# Editing a minibinder against a DUF596 protein

A phenylalanine stands out from a helix of the target, a DUF596 domain-containing protein from Enterobacterales, and the first helix of a 67-residue minibinder gathers around its ring. All structures and outcomes here are computed rather than measured, so real binding may differ.

Target sequence: MEKTLHFDEIIGDAKGLWLSGLFGSIVSWNPNKCFYEHRGIFFSMIKELLEKQIIRFCSPDDPLGKNIPYWNANSQEIVNHLEQYWPENAKAEDDDDLNFYFYEMPAILWMDGSGKYVGS

Starting binder: SKLDRMLRIFERAKHHLNEPDLREVLRIATQLILPGASDEEVERKVDQAVAAGAENFTADELVAFVN

Predicted complex (target, then binder):
């Protein structure tokens, strides 16, 4: 698996955006791969980004981070949750259930140059 | 309905989205409001909504603006 292909370019396009922006950047940089492969890269990259502390997520109980500062769970636990809620019948980037998924999952928070995690 | 669900996402998130994400949310909502609209019509409506300050719209105002 080409887990890190275009990693820096994908992050450059996706930084500061919500999950749909990350997925779209993956698609854009991997135009000759199928939707299933894009999904695989998406979760693999999220795990790597979490492990490298480049991103955090808001808590599922407070998806916009209004009261709870971040999702206090390990990388695998977060990825398992995100995989669990992926709409099983989605077959294309423009699928309505996939669009709902990207904006209903907890917000992604990106580390800025000061070491602070910012999102929204 | 799908439109209702998307409007709830809009209401919840509109002040928390950078412009590219706001445009994507507006695009999806516009497609659900006007399901027969071409991609060009949808983009025109999204451009107009952003220019009008759509992050400050209620869901009802967004539906009225698009129609």
């Amino acid at each position: 698996m080409e887990k890190t292909l275009h990693f820096d370019e994908i992050i450059g396009d996706a930084k500061g955006l919500w999950l749909s922006g990350l997925f779209g950047s993956i698609v854009s940089w991997n135009p000759n791969k199928c939707f299933y492969e894009h999904r695989g890269i998406f979760f693999s990259m999220i795990k790597e980004l979490l492990e490298k502390q480049i991103i955090r997520f808001c808590s599922p109980d407070d998806p916009l981070g209004k009261n709870i500062p971040y999702w206090n769970a390990n990388s695998q636990e977060i990825v398992n949750h995100l995989e669990q809620y992926w709409p099983e019948n989605a077959k294309a980037e423009d699928d309505d259930d996939l669009n709902f998924y990207f904006y209903e999952m907890p917000a992604i928070l990106w580390m800025d140059g000061s070491g602070k995690y910012v999102g929204s | 309905s799908k439109l209702d669900r998307m409007l709830r996402i809009f209401e919840r998130a509109k002040h928390h989205l950078n412009e590219p994400d706001l445009r994507e949310v507006l695009r999806i909502a516009t497609q659900l409001i006007l399901p027969g609209a071409s991609d060009e019509e949808v983009e025109r409506k999204v451009d107009q909504a952003v220019a009008a300050g759509a992050e400050n719209f209620t869901a009802d105002e967004l539906v009225a603006f698009v129609n």

That phenylalanine is target Phe100, flanked by the acidic Asp96 and Glu104. The binder's second helix lies against target Asn99 and Tyr103, while the region joining the two binder helices meets target loops bearing Gly16, Leu17, Trp18 and Leu64. Each step edits the current lead, the best design so far.

Step 1. Glutamate goes in place of binder Lys2, which rests on target Phe100 and forms a salt bridge with Asp96. Predicted affinity falls sharply, and the edit is dropped. No reliable bound arrangement emerges, probably because the reversed charge turns attraction to Asp96 into repulsion.

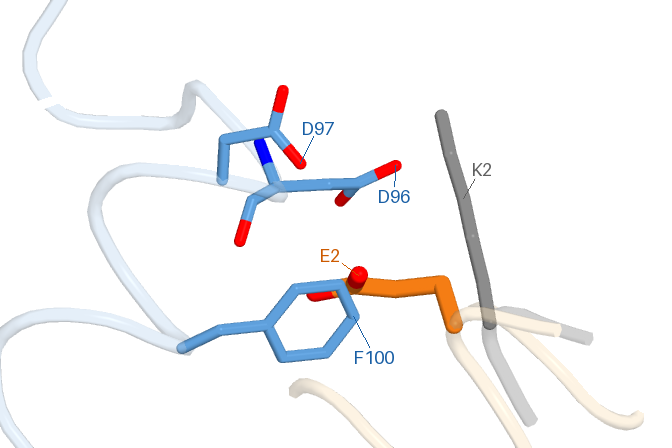
Glutamate (orange) in place of Lys2 (gray), overlaid on the earlier pose, with target Asp96, Asp97 and Phe100 in blue. Here and below, any dashes link polar atoms that lie close in one sampled model; the text follows the consensus of the predictions, so the two can differ.

Step 2. The binder takes tyrosine in place of Ile9, methionine in place of Arg12 and serine in place of Val25. Ile9 touches target Phe100, Tyr103 and Glu104; Arg12 touches Leu64 and hydrogen-bonds to the Tyr103 backbone; Val25 leans on Tyr103. The variant is predicted to bind far worse and is set aside. Its placement is uncertain. Crowding, a lost hydrogen bond or reduced nonpolar contact around Tyr103 could each contribute.

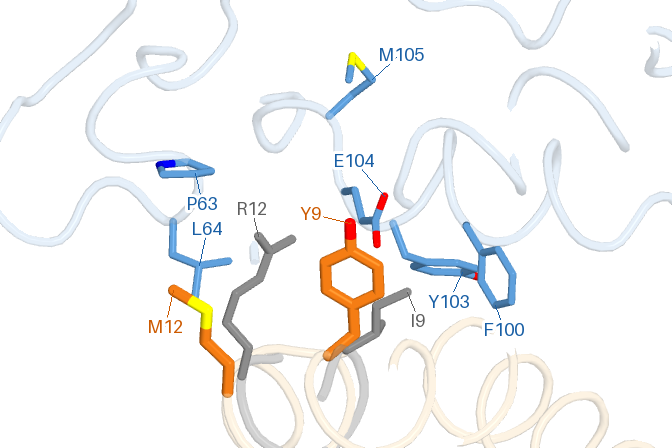
Tyrosine in place of Ile9 and methionine in place of Arg12, overlaid on the earlier pose near target Leu64, Phe100, Tyr103 and Glu104.

Step 3. Isoleucine goes in place of Leu62, which lies in the binder's fourth helix and has no lasting target contact. Predicted affinity rises, making this the current lead. Ile62 also stays off the target, but binder Asp21 now touches and hydrogen-bonds to target Tyr103. Asp21 loses contact with target Leu17, and binder Ala13 eases away from Trp18. The branched side chain may shift how the helices sit, an indirect effect at most.

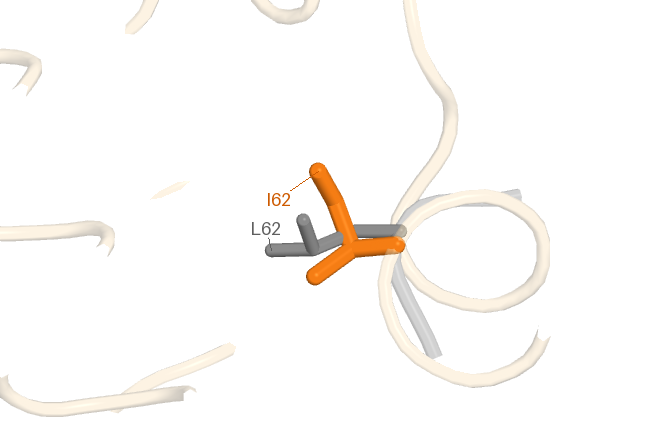
Isoleucine in place of Leu62, with no target residue close enough to show.

Step 4. Lysine is tried in place of binder Met6, a first-helix residue lying against target Phe100. The edit is predicted to be very damaging and is discarded. The binder finds no dependable position, which suggests that the ring needs nonpolar cover here and that a charge is costly to bury.

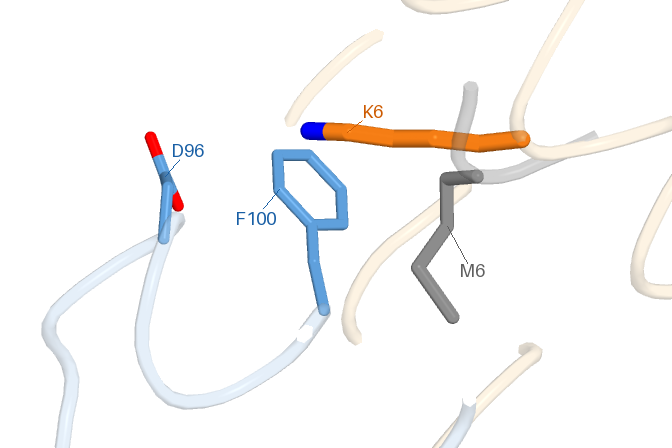
Lysine in place of Met6, overlaid on the earlier pose beside target Asp96 and Phe100.

Step 5. This step puts methionine in place of binder Ile9, glutamate in place of Asp21 and alanine in place of Ile28. Ile9 meets target Phe100, Tyr103 and Glu104, Asp21 hydrogen-bonds to Tyr103 and the Trp18 backbone, and Ile28 touches Asn99. Together they are predicted to weaken binding greatly, and none is kept. Without a trustworthy complex the cause is open: a longer acid may overshoot its partners, or either nonpolar replacement may fit poorly.

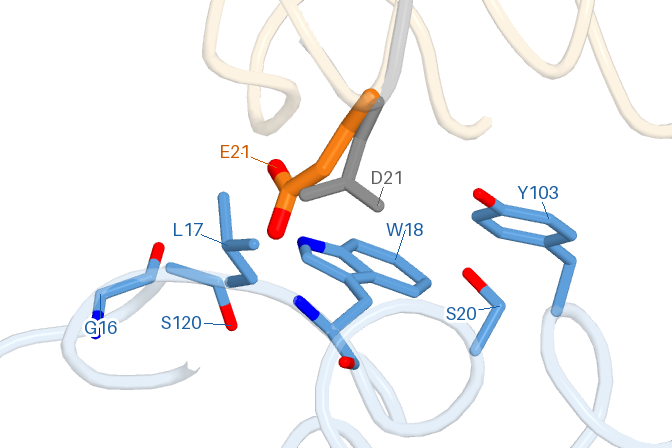
Glutamate in place of Asp21, overlaid on the earlier pose near target Leu17, Trp18, Tyr103 and Ser120.

Step 6. Tyrosine goes in place of Glu24, which touches target Tyr103 from the binder's second helix. Predicted affinity drops steeply, so Glu24 stays. No clear binding mode appears. Aromatic rings can stack, but this spot may lack room for another.

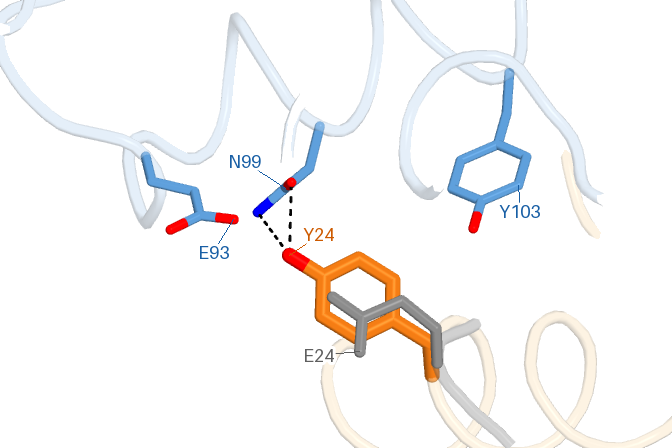
Tyrosine in place of Glu24, with target Glu93, Asn99 and Tyr103.

Step 7. The binder receives asparagine in place of Arg5, which lies along target Phe100 and forms a salt bridge with Glu104. It is predicted to bind much worse, and the current lead stands. The complex is poorly defined. Short, neutral asparagine probably supplies neither arginine's cover for the ring nor its charge pairing.

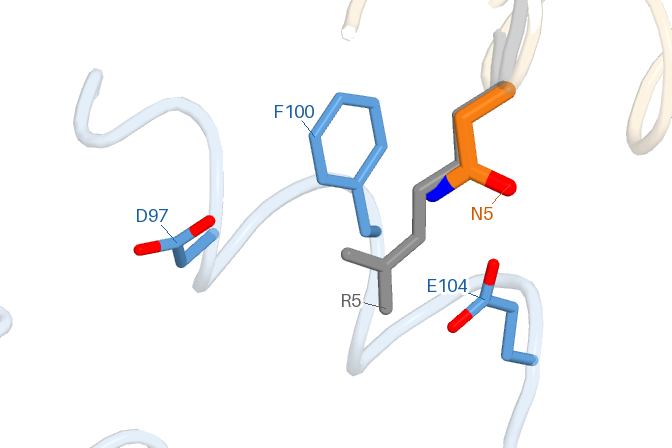
Asparagine in place of Arg5, overlaid on the earlier pose with target Asp97, Phe100 and Glu104.

Step 8. Leucine goes in place of Asn18, a binder loop residue that hydrogen-bonds to the backbone of target Gly16. The edit is predicted to be tolerated, with no clear gain, and is not carried forward. Leu18 rests against Gly16, binder Ala13 and the His16 backbone engage target Trp18, and Asp21 regains target Leu17. These contacts may offset the lost hydrogen bond.

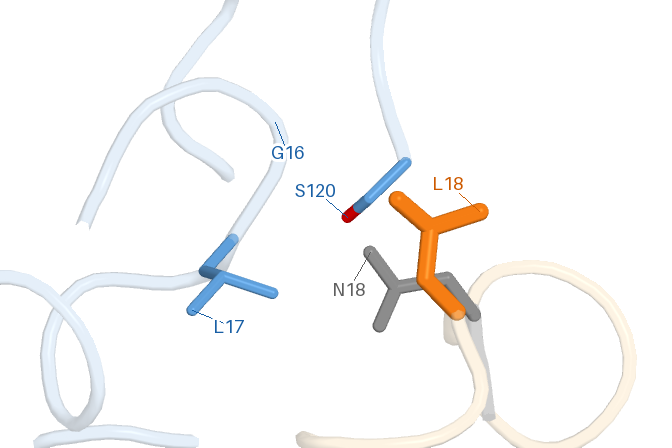
Leucine in place of Asn18, with target Gly16, Leu17 and Ser120.

Step 9. The binder takes proline in place of Arg12, glutamate in place of Ala13 and isoleucine in place of its own Leu17. Arg12 contacts target Leu64 and the Tyr103 backbone, Ala13 grazes Trp18, and the leucine touches Trp18 and Tyr103. Predicted affinity falls a long way, and all three are dropped. No convincing complex forms. Proline may disrupt the helix and glutamate may bring charge against Trp18, but the effects cannot be separated.

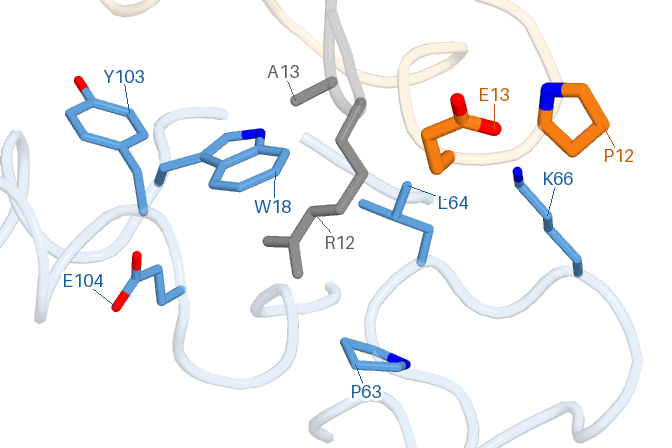
Proline in place of Arg12 and glutamate in place of Ala13, overlaid on the earlier pose near target Trp18, Leu64 and Tyr103.

Step 10. Aspartate goes in place of Gly36, in a binder loop without persistent target contact. This is predicted to weaken binding severely, so glycine remains. The binder cannot be placed reliably, and interface contacts do not explain why. The loop may need backbone angles that glycine adopts most easily.

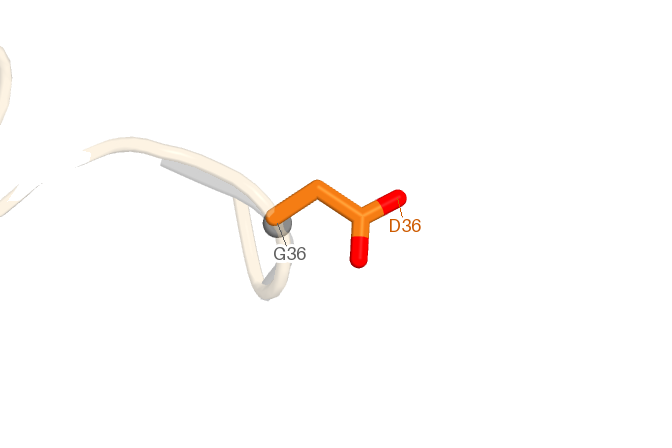
Aspartate in place of Gly36, overlaid on the earlier pose with no target residue nearby.

Step 11. Glutamate is tried in place of binder Arg12, which touches target Leu64 and hydrogen-bonds to the Tyr103 backbone. The variant is predicted to bind far worse and is rejected. Its position is unresolved. Glutamate cannot donate arginine's hydrogen bond, a plausible cause that also fits the methionine and proline tried earlier alongside other edits.

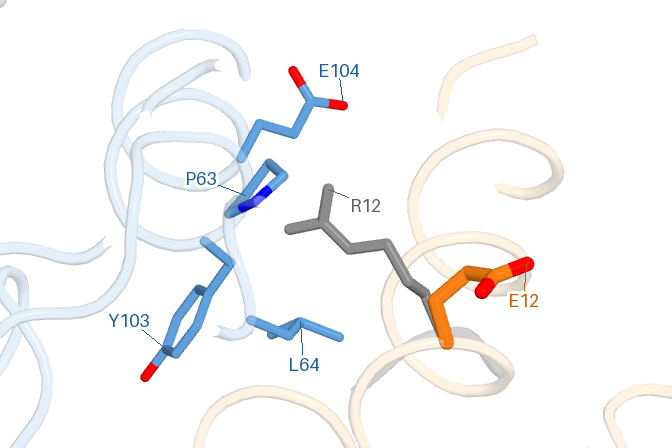
Glutamate in place of Arg12, overlaid on the earlier pose with target Pro63, Leu64, Tyr103 and Glu104.

Step 12. Serine goes in place of binder Asn18, the hydrogen-bond partner of target Gly16. The edit is predicted to be highly damaging and is left behind. No well-defined complex results. Since leucine is tolerated here and is close to asparagine in size, reach and bulk may matter more than polarity.

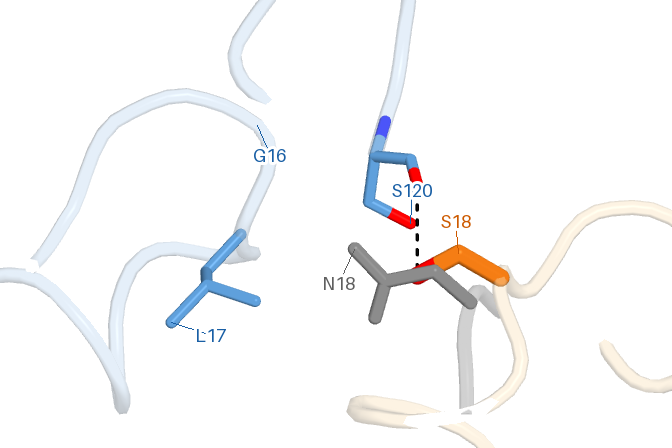
Serine in place of Asn18, with target Gly16, Leu17 and Ser120.

Step 13. Leucine goes in place of Ala13, which only brushes target Trp18 from the binder's first helix. The edit is predicted to be advantageous and joins Ile62 in the current lead. Leu13 reaches target Trp18, Leu64 and Tyr103. Binder Leu17 and Asp21 give up their Tyr103 contacts, while Asp21 returns to target Leu17. The larger side chain likely fills a nonpolar hollow, outweighing those losses.

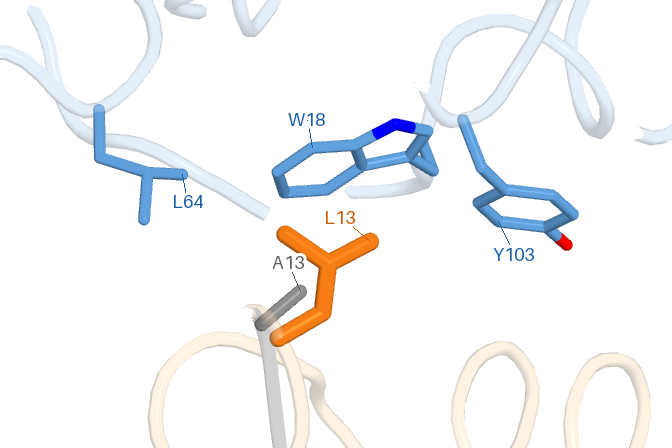
Leucine in place of Ala13, with target Trp18, Leu64 and Tyr103.

Step 14. Isoleucine is tried in place of Pro20, which touches target Leu17 from the start of the binder's second helix. Predicted affinity falls sharply, and the current lead is unchanged. Ile20 still meets that leucine, but binder Asp21 no longer does. So small a change in contacts hardly explains so large a fall.

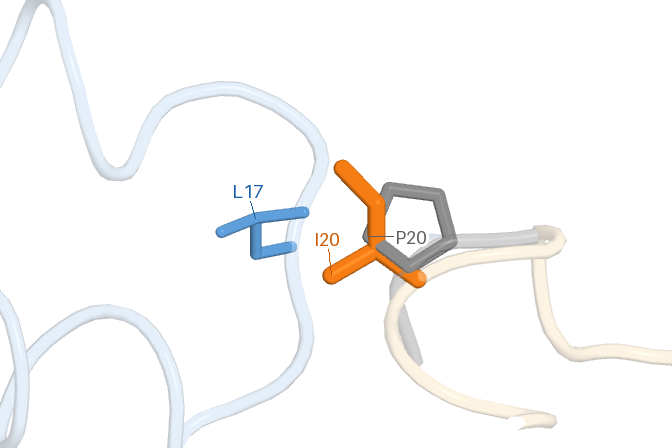
Isoleucine in place of Pro20, with target Leu17.

Step 15. The binder takes isoleucine in place of Pro20, valine in place of Thr30 and glutamate in place of Ala51. Pro20 touches target Leu17, whereas Thr30 in the second helix and Ala51 in the third have no regular target partner. The combination is predicted to strengthen binding and becomes the current lead. Ile20 keeps the leucine contact, and binder Asn18 gains backbone and side-chain hydrogen bonds to target Ser120. Given step 14, one or both of the other edits must matter, perhaps by adjusting the fold, but neither can be credited alone.

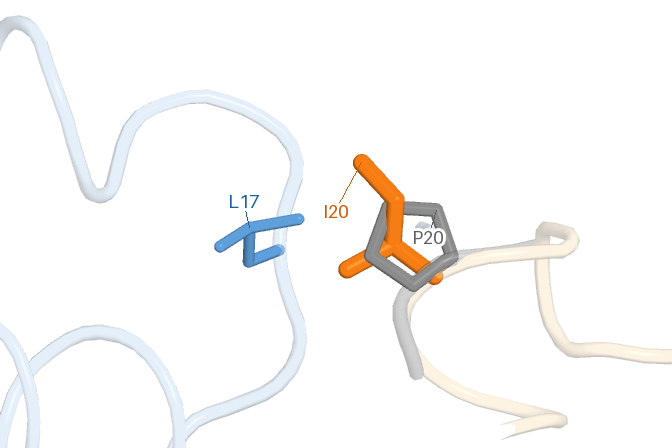
Isoleucine in place of Pro20, beside target Leu17.

Step 16. Aspartate goes in place of His16, a binder loop residue resting on target Leu64. The variant is predicted to bind much worse and is not kept. Asp16 trades that contact for a salt bridge with target Lys66, while binder Asn18 and Asp21 lose hydrogen bonds to Ser120. The new charge pair probably cannot repay those losses.

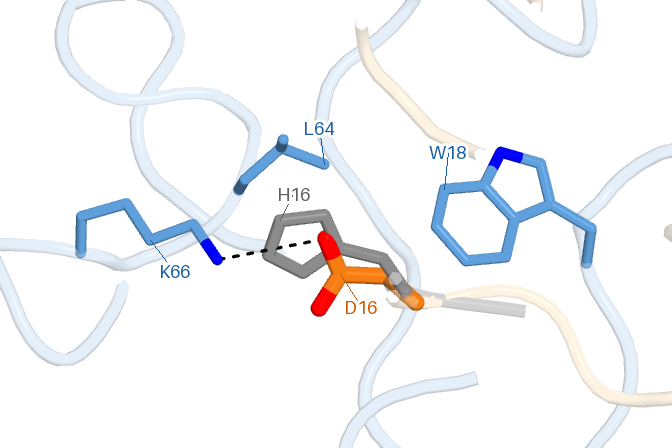
Aspartate in place of His16, with target Trp18, Leu64 and Lys66.

The best design comes from step 15 and carries Leu13, Ile20, Val30, Glu51 and Ile62. It is predicted to bind far better than the starting binder, with a confidently modelled interface.

Final binder: SKLDRMLRIFERLKHHLNEIDLREVLRIAVQLILPGASDEEVERKVDQAVEAGAENFTADEIVAFVN

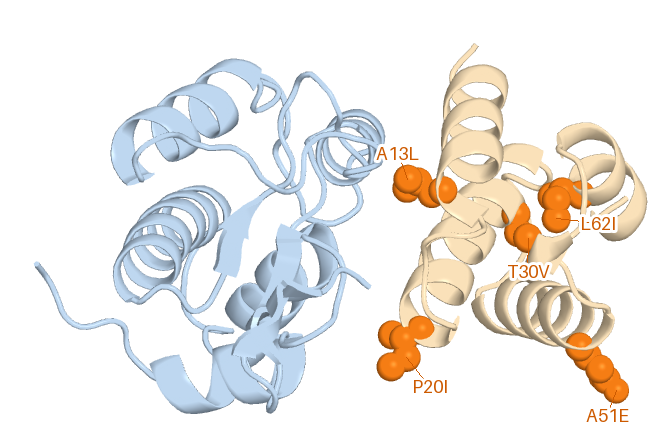
The final complex, with the target pale blue, the binder pale orange and side chains that differ from the start as orange spheres.

The predictions favor a first helix that covers target Phe100 with nonpolar Met6 and Ile9, edged by long, positive Lys2 and Arg5 that pair with target Asp96 and Glu104. They also favor a hydrogen-bond donor at binder position 12 for the Tyr103 backbone, and leucine over alanine at 13, between target Trp18, Leu64 and Tyr103. Further along, the preferred binder keeps His16 on target Leu64, a medium-sized residue at 18 beside Gly16, and Asp21 bonded to the Trp18 backbone and Ser120. Its Leu17, Val25 and Ile28 add nonpolar contact, though none is tested alone.

The predictions disfavor acids at binder positions 2, 12 and 16, lysine at 6, shortened side chains at 5 and 18, tyrosine at 24, and isoleucine at 20 without its companion edits. Away from the interface they favor Gly36 and Ile62, which suggests that the fold behind the contacts matters too.